# Side-chain swaps in a nanobody against a bacterial monooxygenase family protein

The target was an antibiotic biosynthesis monooxygenase family protein from Alphaproteobacteria.

Target sequence: MQHALVDNLVMLAELTVKPDKIEEFLAYTVENLNLSRSYPGNIKFDILINETQPDKVIFYEVWESPKAQQEYMAWRIRAGDLTKLLSLLSGEPKFTPLRSIAT

The binder was a nanobody of 126 residues, which started as: EVQLLESGGGLVQPGGSLRLSCAASGFTVSDYAFSWVRQAPGKGPEWVSGISVDGDRKYYADSVQGRFTISRDNSKNTLYLQMNSLRAEDTAVYYCARLDWTYEDDDDLVPYLFSRGQGTLVTVSS

This is the structural model for those sequences.
């Protein structure tokens, strides 16, 4: 099996949440999690918290293709969800596209 | 093509007011969500305010809540940031940013979140 021929995209979103908004942030993202997981092309969508820095949140996402993830993000932007999310953060989120070498 | 031009910055005393403008060309502002972002000397970018696509949701950083107002005039294809009760810590270059999600190259996955202009300098000093 050649990993370079698998079109799955792993996306890490690293978010720093305003300390007084952590509860609101987690409630919002967990409430919407089923919508993200049901979006065409989503394989996995996990919300992770740094154990020693609880304002550091990671979305670990796996998509069938970069195109599927791009369409998902456009949908979230049109719905106003990204604007809401940004209002809860201390700084800009960092998005890192990755490819699995081994699982 | 797509252009955003910020204006309205300048030197102002503490407690004063300014209105920033962001004139858009090459696209229709009512089709996009926007943010104002600022960068103070020696600091990283700070998100200031955002407006949703339909204009119904407006959000503000805690540091500017109650003092700044984001708005949009679709007939002029322009966004605004009204800044009142200015403080020295508001000194920064202010950027208008259209929310985009694109990859720089289909074969080279470098995600993009914002398209922005060149900015306008606001200096709050006695």
């Amino acid at each position: 099996m050649q990993h370079a021929l698998v079109d799955n995209l792993v996306m890490l979103a690293e978010l720093t949440v305003k300390p007084d908004k952590i509860e609101e942030f987690l409630a919002y993202t967990v409430e919407n999690l089923n919508l993200s997981r049901s979006y065409p092309g989503n394989i996995k969508f996990d919300i992770l918290i740094n154990e020693t820095q609880p304002d550091k949140v990671i979305f670990y996402e796996v998509w069938e293709s970069p195109k599927a993830q791009q369409e998902y993000m456009a949908w979230r932007i049109r719905a106003g969800d990204l604007t809401k999310l940004l209002s809860l953060l201390s700084g800009e989120p960092k998005f890192t596209p990755l490819r699995s070498i081994a699982t | 093509e797509v252009q955003l031009l910020e204006s309205g910055g300048g030197l102002v005393q503490p407690g004063g007011s300014l209105r920033l403008s962001c004139a858009a060309s090459g696209f229709t502002v009512s089709d996009y969500a926007f943010s104002w972002v600022r960068q103070a000397p020696g600091k990283g970018p700070e998100w200031v305010s955002g407006i949703s696509v339909d204009g119904d949701r407006k959000y503000y950083a805690d540091s500017v809540q109650g003092r700044f107002t984001i708005s949009r005039d679709n007939s002029k294809n322009t966004l605004y940031l009204q800044m009142n009760s200015l403080r020295a810590e508001d000194t920064a270059v202010y950027y208008c940013a259209r929310l985009d999600w694109t990859y720089e190259d289909d074969d080279d996955l470098v995600p993009y979140l914002f398209s922005r202009g060149q900015g306008t300098l606001v200096t709050v000093s006695s």

The site combined a largely helical stretch of the target, from Pro66 to Ser87, with the strand residues Met11, Phe95 and Pro97. The binder approached it with its CDR2 and CDR3 loops and part of its framework. Numbering is sequential along each chain and follows no antibody scheme.

All structures and outcomes were computed rather than measured, so every binding effect is a prediction. In each round, a script made swaps in the best design so far, called the current lead.

## Round 1: serine 52 to alanine

When introduced into the starting binder, serine 52 to alanine improved predicted binding and was carried forward. In CDR2, Ser52 had only grazed target Thr83, and Ala52 lightly touched both Thr83 and Gly80. Shedding a poorly partnered hydroxyl may have helped, although such faint contacts explained little.

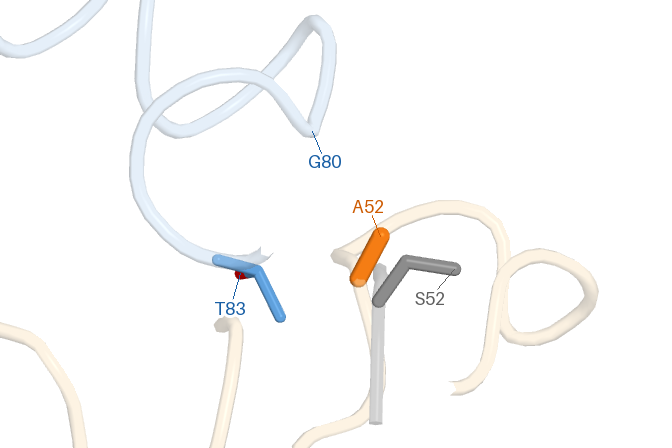
Serine 52 to alanine, with the old side chain gray, the new one orange, and target Gly80 and Thr83 blue. Dashes in these pictures mark polar contacts in a single prediction; some don't hold up in repeat predictions, and the text doesn't count them.

## Round 2: tyrosine 103 to aspartate

The swap of tyrosine 103 to aspartate underperformed the current lead in the model. In CDR3, Tyr103 had rested against target Met11 and Gln70 and hydrogen-bonded to Gln69. Aspartate merely brushed Gln70, and binder Leu109 came off target Pro66. A short, charged side chain probably supplied neither the ring's surface nor its reach.

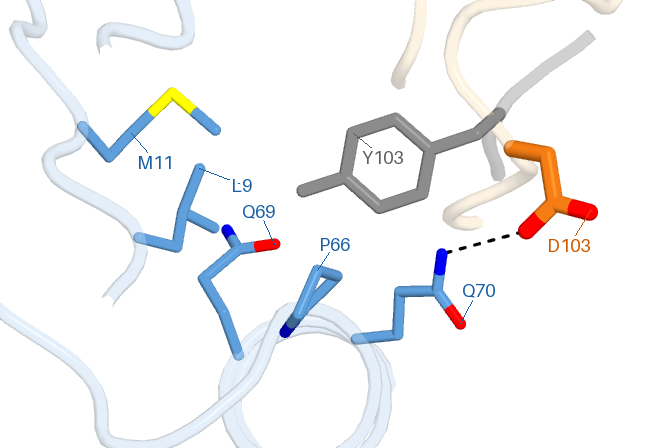
Tyrosine 103 to aspartate, with target Met11, Pro66, Gln69 and Gln70.

## Round 3: valine 53 to alanine, leucine 99 to isoleucine

Computed against the current lead, valine 53 to alanine with leucine 99 to isoleucine was negative for binding. The smaller Ala53 in CDR2 gave up valine's close fit against target Arg78. In CDR3, Ile99 kept target Leu82 but traded Leu86 for Ile77. Either change could have caused the decline.

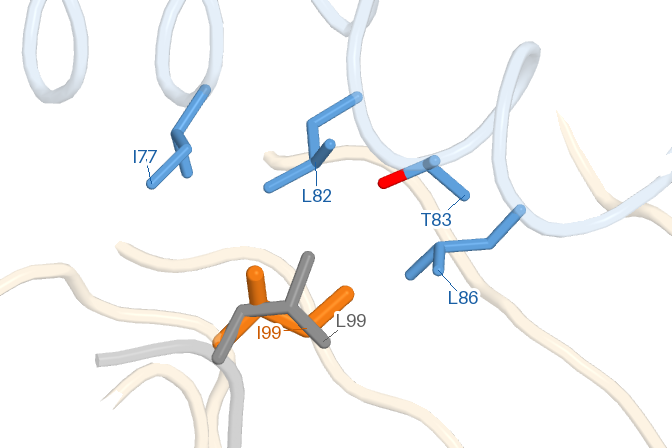
Leucine 99 to isoleucine, with target Ile77, Leu82, Thr83 and Leu86.

## Round 4: leucine 113 to tryptophan

The leucine 113 to tryptophan variant was predicted to bind more weakly than the current lead. Leu113 in CDR3 had skimmed target Leu82, Pro93 and Phe95, whereas tryptophan lay firmly against Leu86, Pro93 and Phe95. Closer packing did not explain the setback; perhaps the large ring was costly to accommodate.

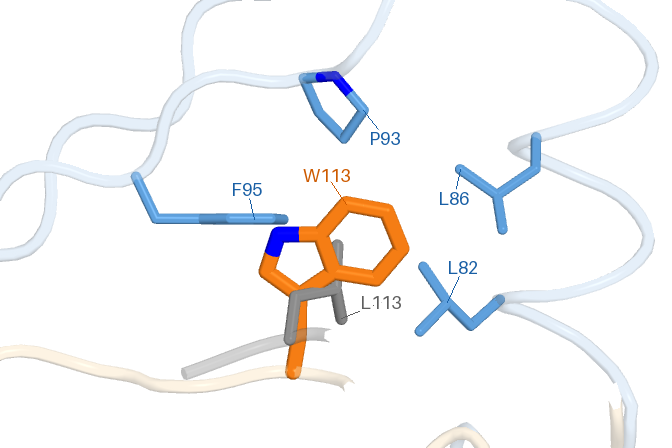
Leucine 113 to tryptophan, with target Leu82, Leu86, Pro93 and Phe95.

## Round 5: alanine 52 to histidine, leucine 109 to methionine

The expected effect on affinity of alanine 52 to histidine with leucine 109 to methionine was strongly detrimental. His52 hydrogen-bonded to the target backbone at Ala79 and Gly80, but binder Arg57 lost its own bond to Ala79. Met109 in CDR3 kept target Pro97 and released Pro66. Histidine may have crowded CDR2, though neither swap was tested alone.

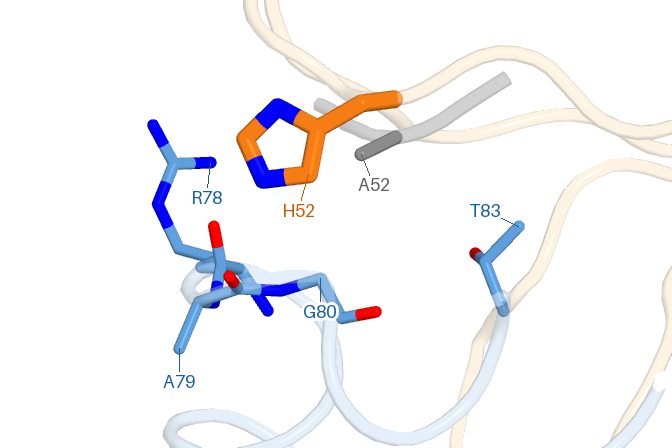
Alanine 52 to histidine, with target Arg78, Ala79, Gly80 and Thr83.

## Round 6: leucine 99 to tyrosine

Introduced into the current lead, leucine 99 to tyrosine produced a large loss in modelled binding. Tyr99 retained leucine's contacts with target Leu82 and Leu86 and added Ile77 and Thr83, so lost packing was no explanation. A bulky ring with a polar tip may have suited this mostly aliphatic patch poorly.

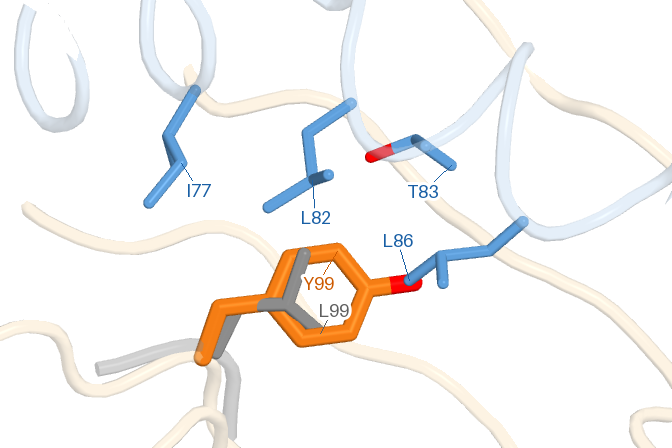
Leucine 99 to tyrosine, with target Ile77, Leu82, Thr83 and Leu86.

## Round 7: arginine 57 to phenylalanine

When placed in this binder, arginine 57 to phenylalanine impaired predicted binding. Arg57 in CDR2 had hydrogen-bonded to the backbone of target Ala79, while Phe57 found no lasting partner. A phenylalanine side chain cannot donate such a bond, which probably accounted for the loss.

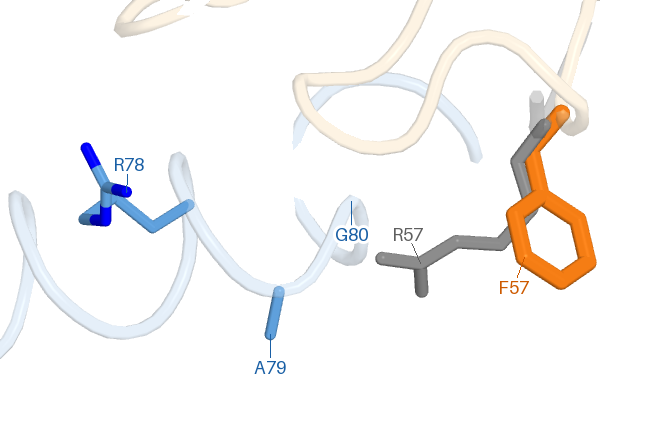
Arginine 57 to phenylalanine, with target Arg78, Ala79 and Gly80.

## Round 8: glycine 50 to threonine

The swap of glycine 50 to threonine fell far short of the current lead in the prediction. Gly50 in CDR2 had scarcely met target Thr83. Threonine pressed against it, and binder Leu99 parted from target Leu82. There was probably too little room here for a branched side chain.

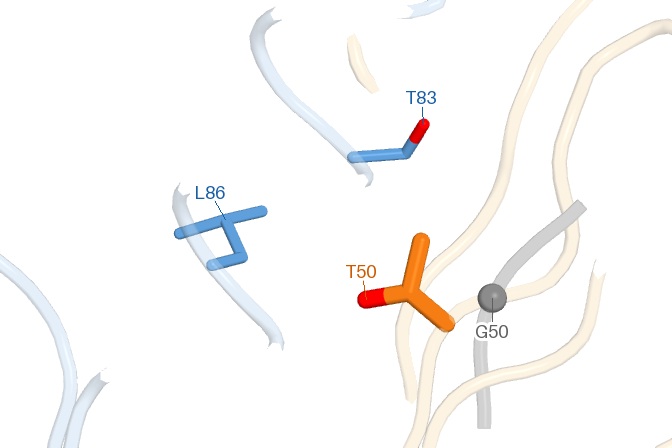
Glycine 50 to threonine, with target Thr83 and Leu86.

## Round 9: tyrosine 59 to leucine, tryptophan 101 to valine

Computed against the current lead, tyrosine 59 to leucine with tryptophan 101 to valine was strongly negative for binding. Leu59 in CDR2 preserved the contacts with target Thr83, Lys84 and Ser87. Trp101 in CDR3 had covered target Met11, Gln69, Gln70, Met73 and Phe95 and hydrogen-bonded to Gln69, but valine reached only Met73 and Ile77. The missing ring was a plausible cause, though it was not isolated.

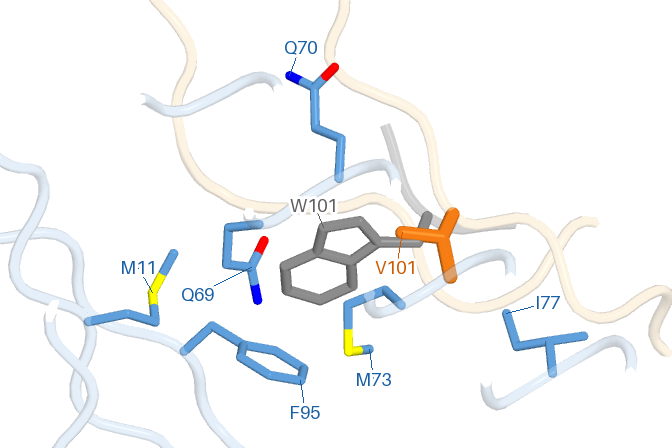
Tryptophan 101 to valine, with target Met11, Gln69, Gln70, Met73, Ile77 and Phe95.

## Round 10: arginine 57 to proline, proline 111 to serine

The variant combining arginine 57 to proline and proline 111 to serine was a weaker predicted binder than the current lead. Pro57 lost the bond to target Ala79, and Ser111 in CDR3 gave up proline's nonpolar contacts with target Phe95 and Pro97. Neither new residue engaged the target steadily, so both may have contributed.

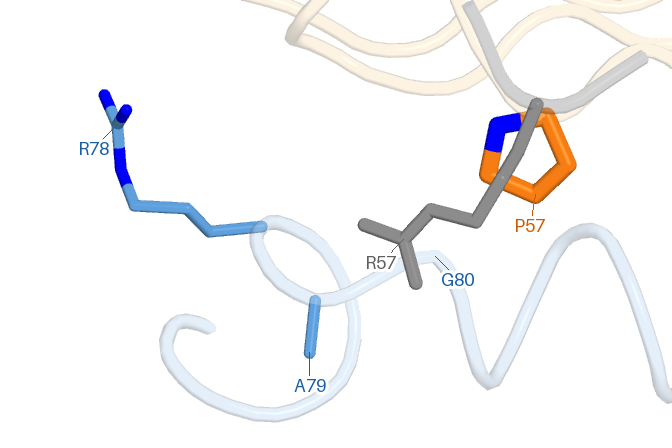
Arginine 57 to proline, with target Arg78, Ala79 and Gly80.

## Round 11: glycine 50 to tyrosine, tyrosine 59 to asparagine

For glycine 50 to tyrosine with tyrosine 59 to asparagine, the expected effect on affinity was severely detrimental. Tyr50 met target Gly80 and hydrogen-bonded to Thr83, while Asn59 lost target Lys84 and Ser87 and only grazed Thr83. Binder Leu99 again left target Leu82. This echoed the suspected crowding in round 8, although weaker packing at position 59 could also have mattered.

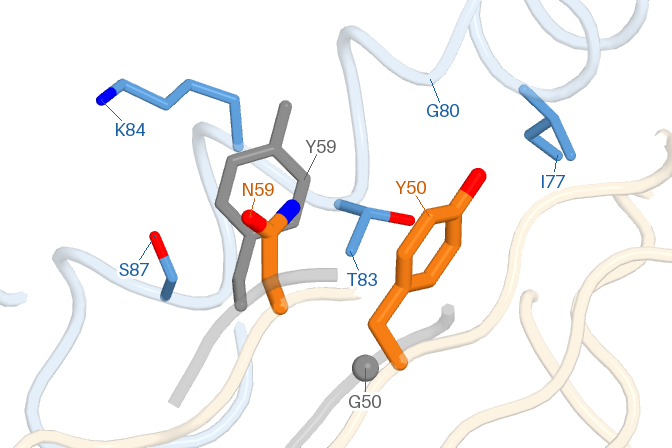
Glycine 50 to tyrosine and tyrosine 59 to asparagine, with target Gly80, Thr83, Lys84 and Ser87.

## Round 12: aspartate 31 to glutamate, proline 111 to phenylalanine

Introduced together, aspartate 31 to glutamate and proline 111 to phenylalanine produced essentially no net change in predicted binding and were not kept. Either acid in CDR1 only brushed target Arg78. Phe111 retained target Pro97 and exchanged Phe95 for Met11, while binder Tyr103 lost its bond to target Gln69. Gains and losses may have cancelled.

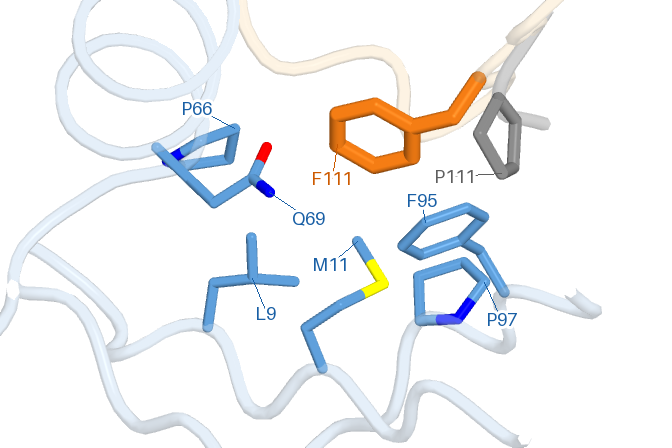
Proline 111 to phenylalanine, with target Met11, Gln69, Phe95 and Pro97.

## Round 13: glycine 55 to lysine, tryptophan 101 to phenylalanine

In this binder, glycine 55 to lysine with tryptophan 101 to phenylalanine improved modelled binding, and both entered the current lead. Phe101 lost target Met11 and the hydrogen bond to Gln69, but still lay against Gln69, Met73 and Phe95, and its backbone bonded to Gln70. Position 55 had no stable target contact before or after, yet its neighbour Asp54 gained packing with target Arg78 and Ala79 and a backbone bond to Arg78. The benefit could have come from either loop.

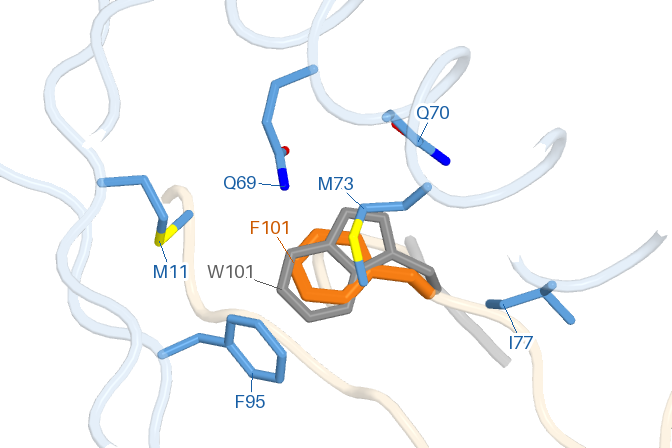
Tryptophan 101 to phenylalanine, with target Met11, Gln69, Gln70, Met73 and Phe95.

## Round 14: alanine 33 to valine, arginine 57 to alanine

The pair alanine 33 to valine and arginine 57 to alanine underperformed the current lead by a wide computed margin. Val33 in CDR1 firmed up a faint contact with target Ile77, but Ala57 lost the bond to target Ala79. Binder Asp54 also left Ala79, and binder Tyr103 left target Met11. Removing arginine probably hurt again, with valine's share unknown.

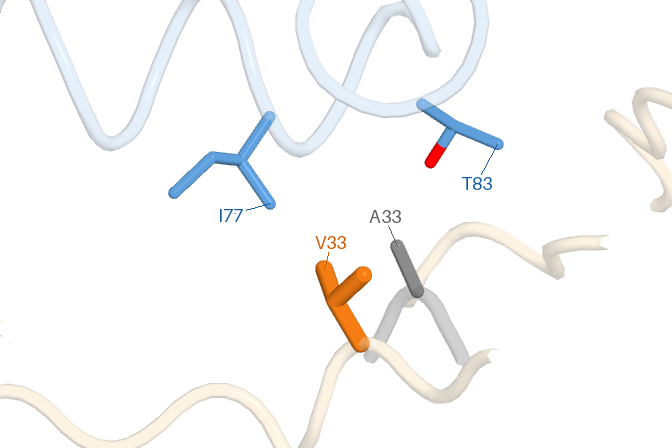
Alanine 33 to valine, with target Ile77 and Thr83.

## Round 15: serine 30 to glycine, tyrosine 112 to threonine

Computed against the current lead, serine 30 to glycine with tyrosine 112 to threonine was positive for binding, and both were kept. Neither position, in CDR1 and CDR3 respectively, engaged the target steadily before or after. Binder Leu99, Thr102 and Leu113 even lost interactions with target Leu82, Gln70 and Pro93, respectively. The contacts did not explain this gain.

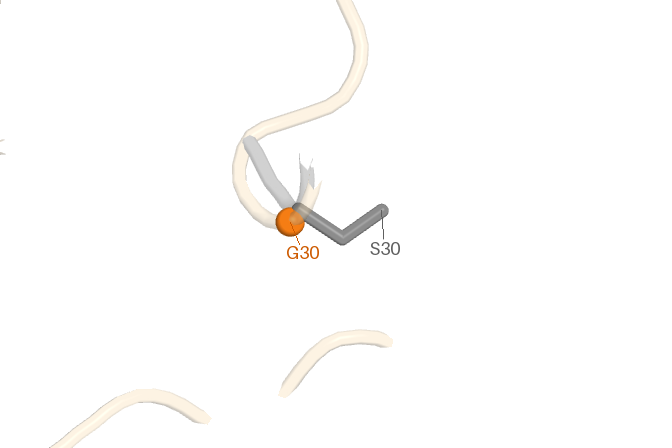
Serine 30 to glycine, with no target residue near enough to draw.

## Round 16: tyrosine 59 to leucine, phenylalanine 101 to tyrosine

The variant with tyrosine 59 to leucine and phenylalanine 101 to tyrosine was predicted to bind about as well as the current lead, which stayed in place. Leu59 maintained contact with target Thr83 and Lys84. Tyr101 kept phenylalanine's contacts and added a hydrogen bond to target Gln69. Leucine's tolerance here suggested that valine at 101 had been the main problem in round 9.

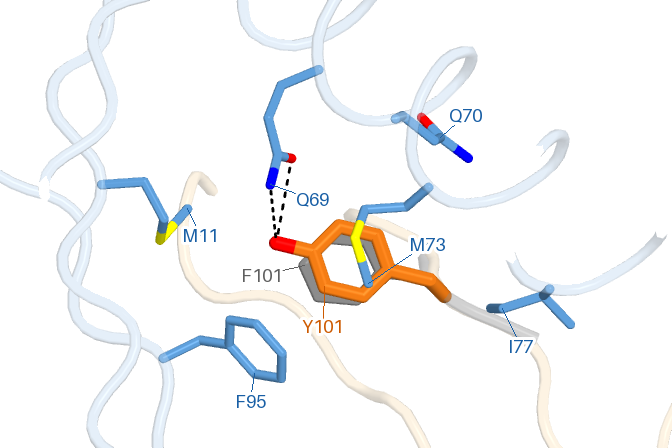
Phenylalanine 101 to tyrosine, with target Gln69, Gln70, Met73 and Phe95.

## The final design

The best design came from round 15. It carried serine 30 to glycine, serine 52 to alanine, glycine 55 to lysine, tryptophan 101 to phenylalanine and tyrosine 112 to threonine. Its predicted binding was far better than the starting design's, and its interface was modelled with confidence.

Final sequence: EVQLLESGGGLVQPGGSLRLSCAASGFTVGDYAFSWVRQAPGKGPEWVSGIAVDKDRKYYADSVQGRFTISRDNSKNTLYLQMNSLRAEDTAVYYCARLDFTYEDDDDLVPTLFSRGQGTLVTVSS

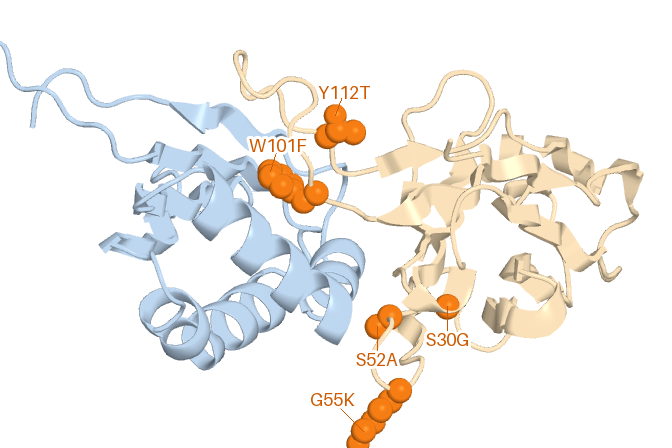
The final complex, with the target pale blue, the binder pale orange, and side chains differing from the start as orange spheres.

## What this target wants from a binder

In the binder's CDR3, the predictions favored an aromatic ring at 101 against target Gln69, Met73 and Phe95, and tyrosine at 103 bonding to Gln69. Nonpolar Leu109 and Pro111 covered target Pro66, Phe95 and Pro97. Binder Trp47, Leu113 and Phe114 covered the patch around target Leu82 and Leu86, although positions 47 and 114 were never varied.

In CDR2, they favored glycine at 50 and alanine at 52 facing target Thr83, and arginine at 57 bonding to the backbone of target Ala79. Binder Val53 and Asp54 held target Arg78. Position 59 appeared to accept tyrosine or leucine against target Thr83 and Lys84.

The predictions argued against bulk at binder positions 50 and 52, large rings at 99 and 113, short side chains at 101 and 103, and replacing Arg57, though the evidence at 52 and 101 came from paired swaps. Extra contacts alone were a poor guide, since several larger side chains touched more of the target while predicted binding fell.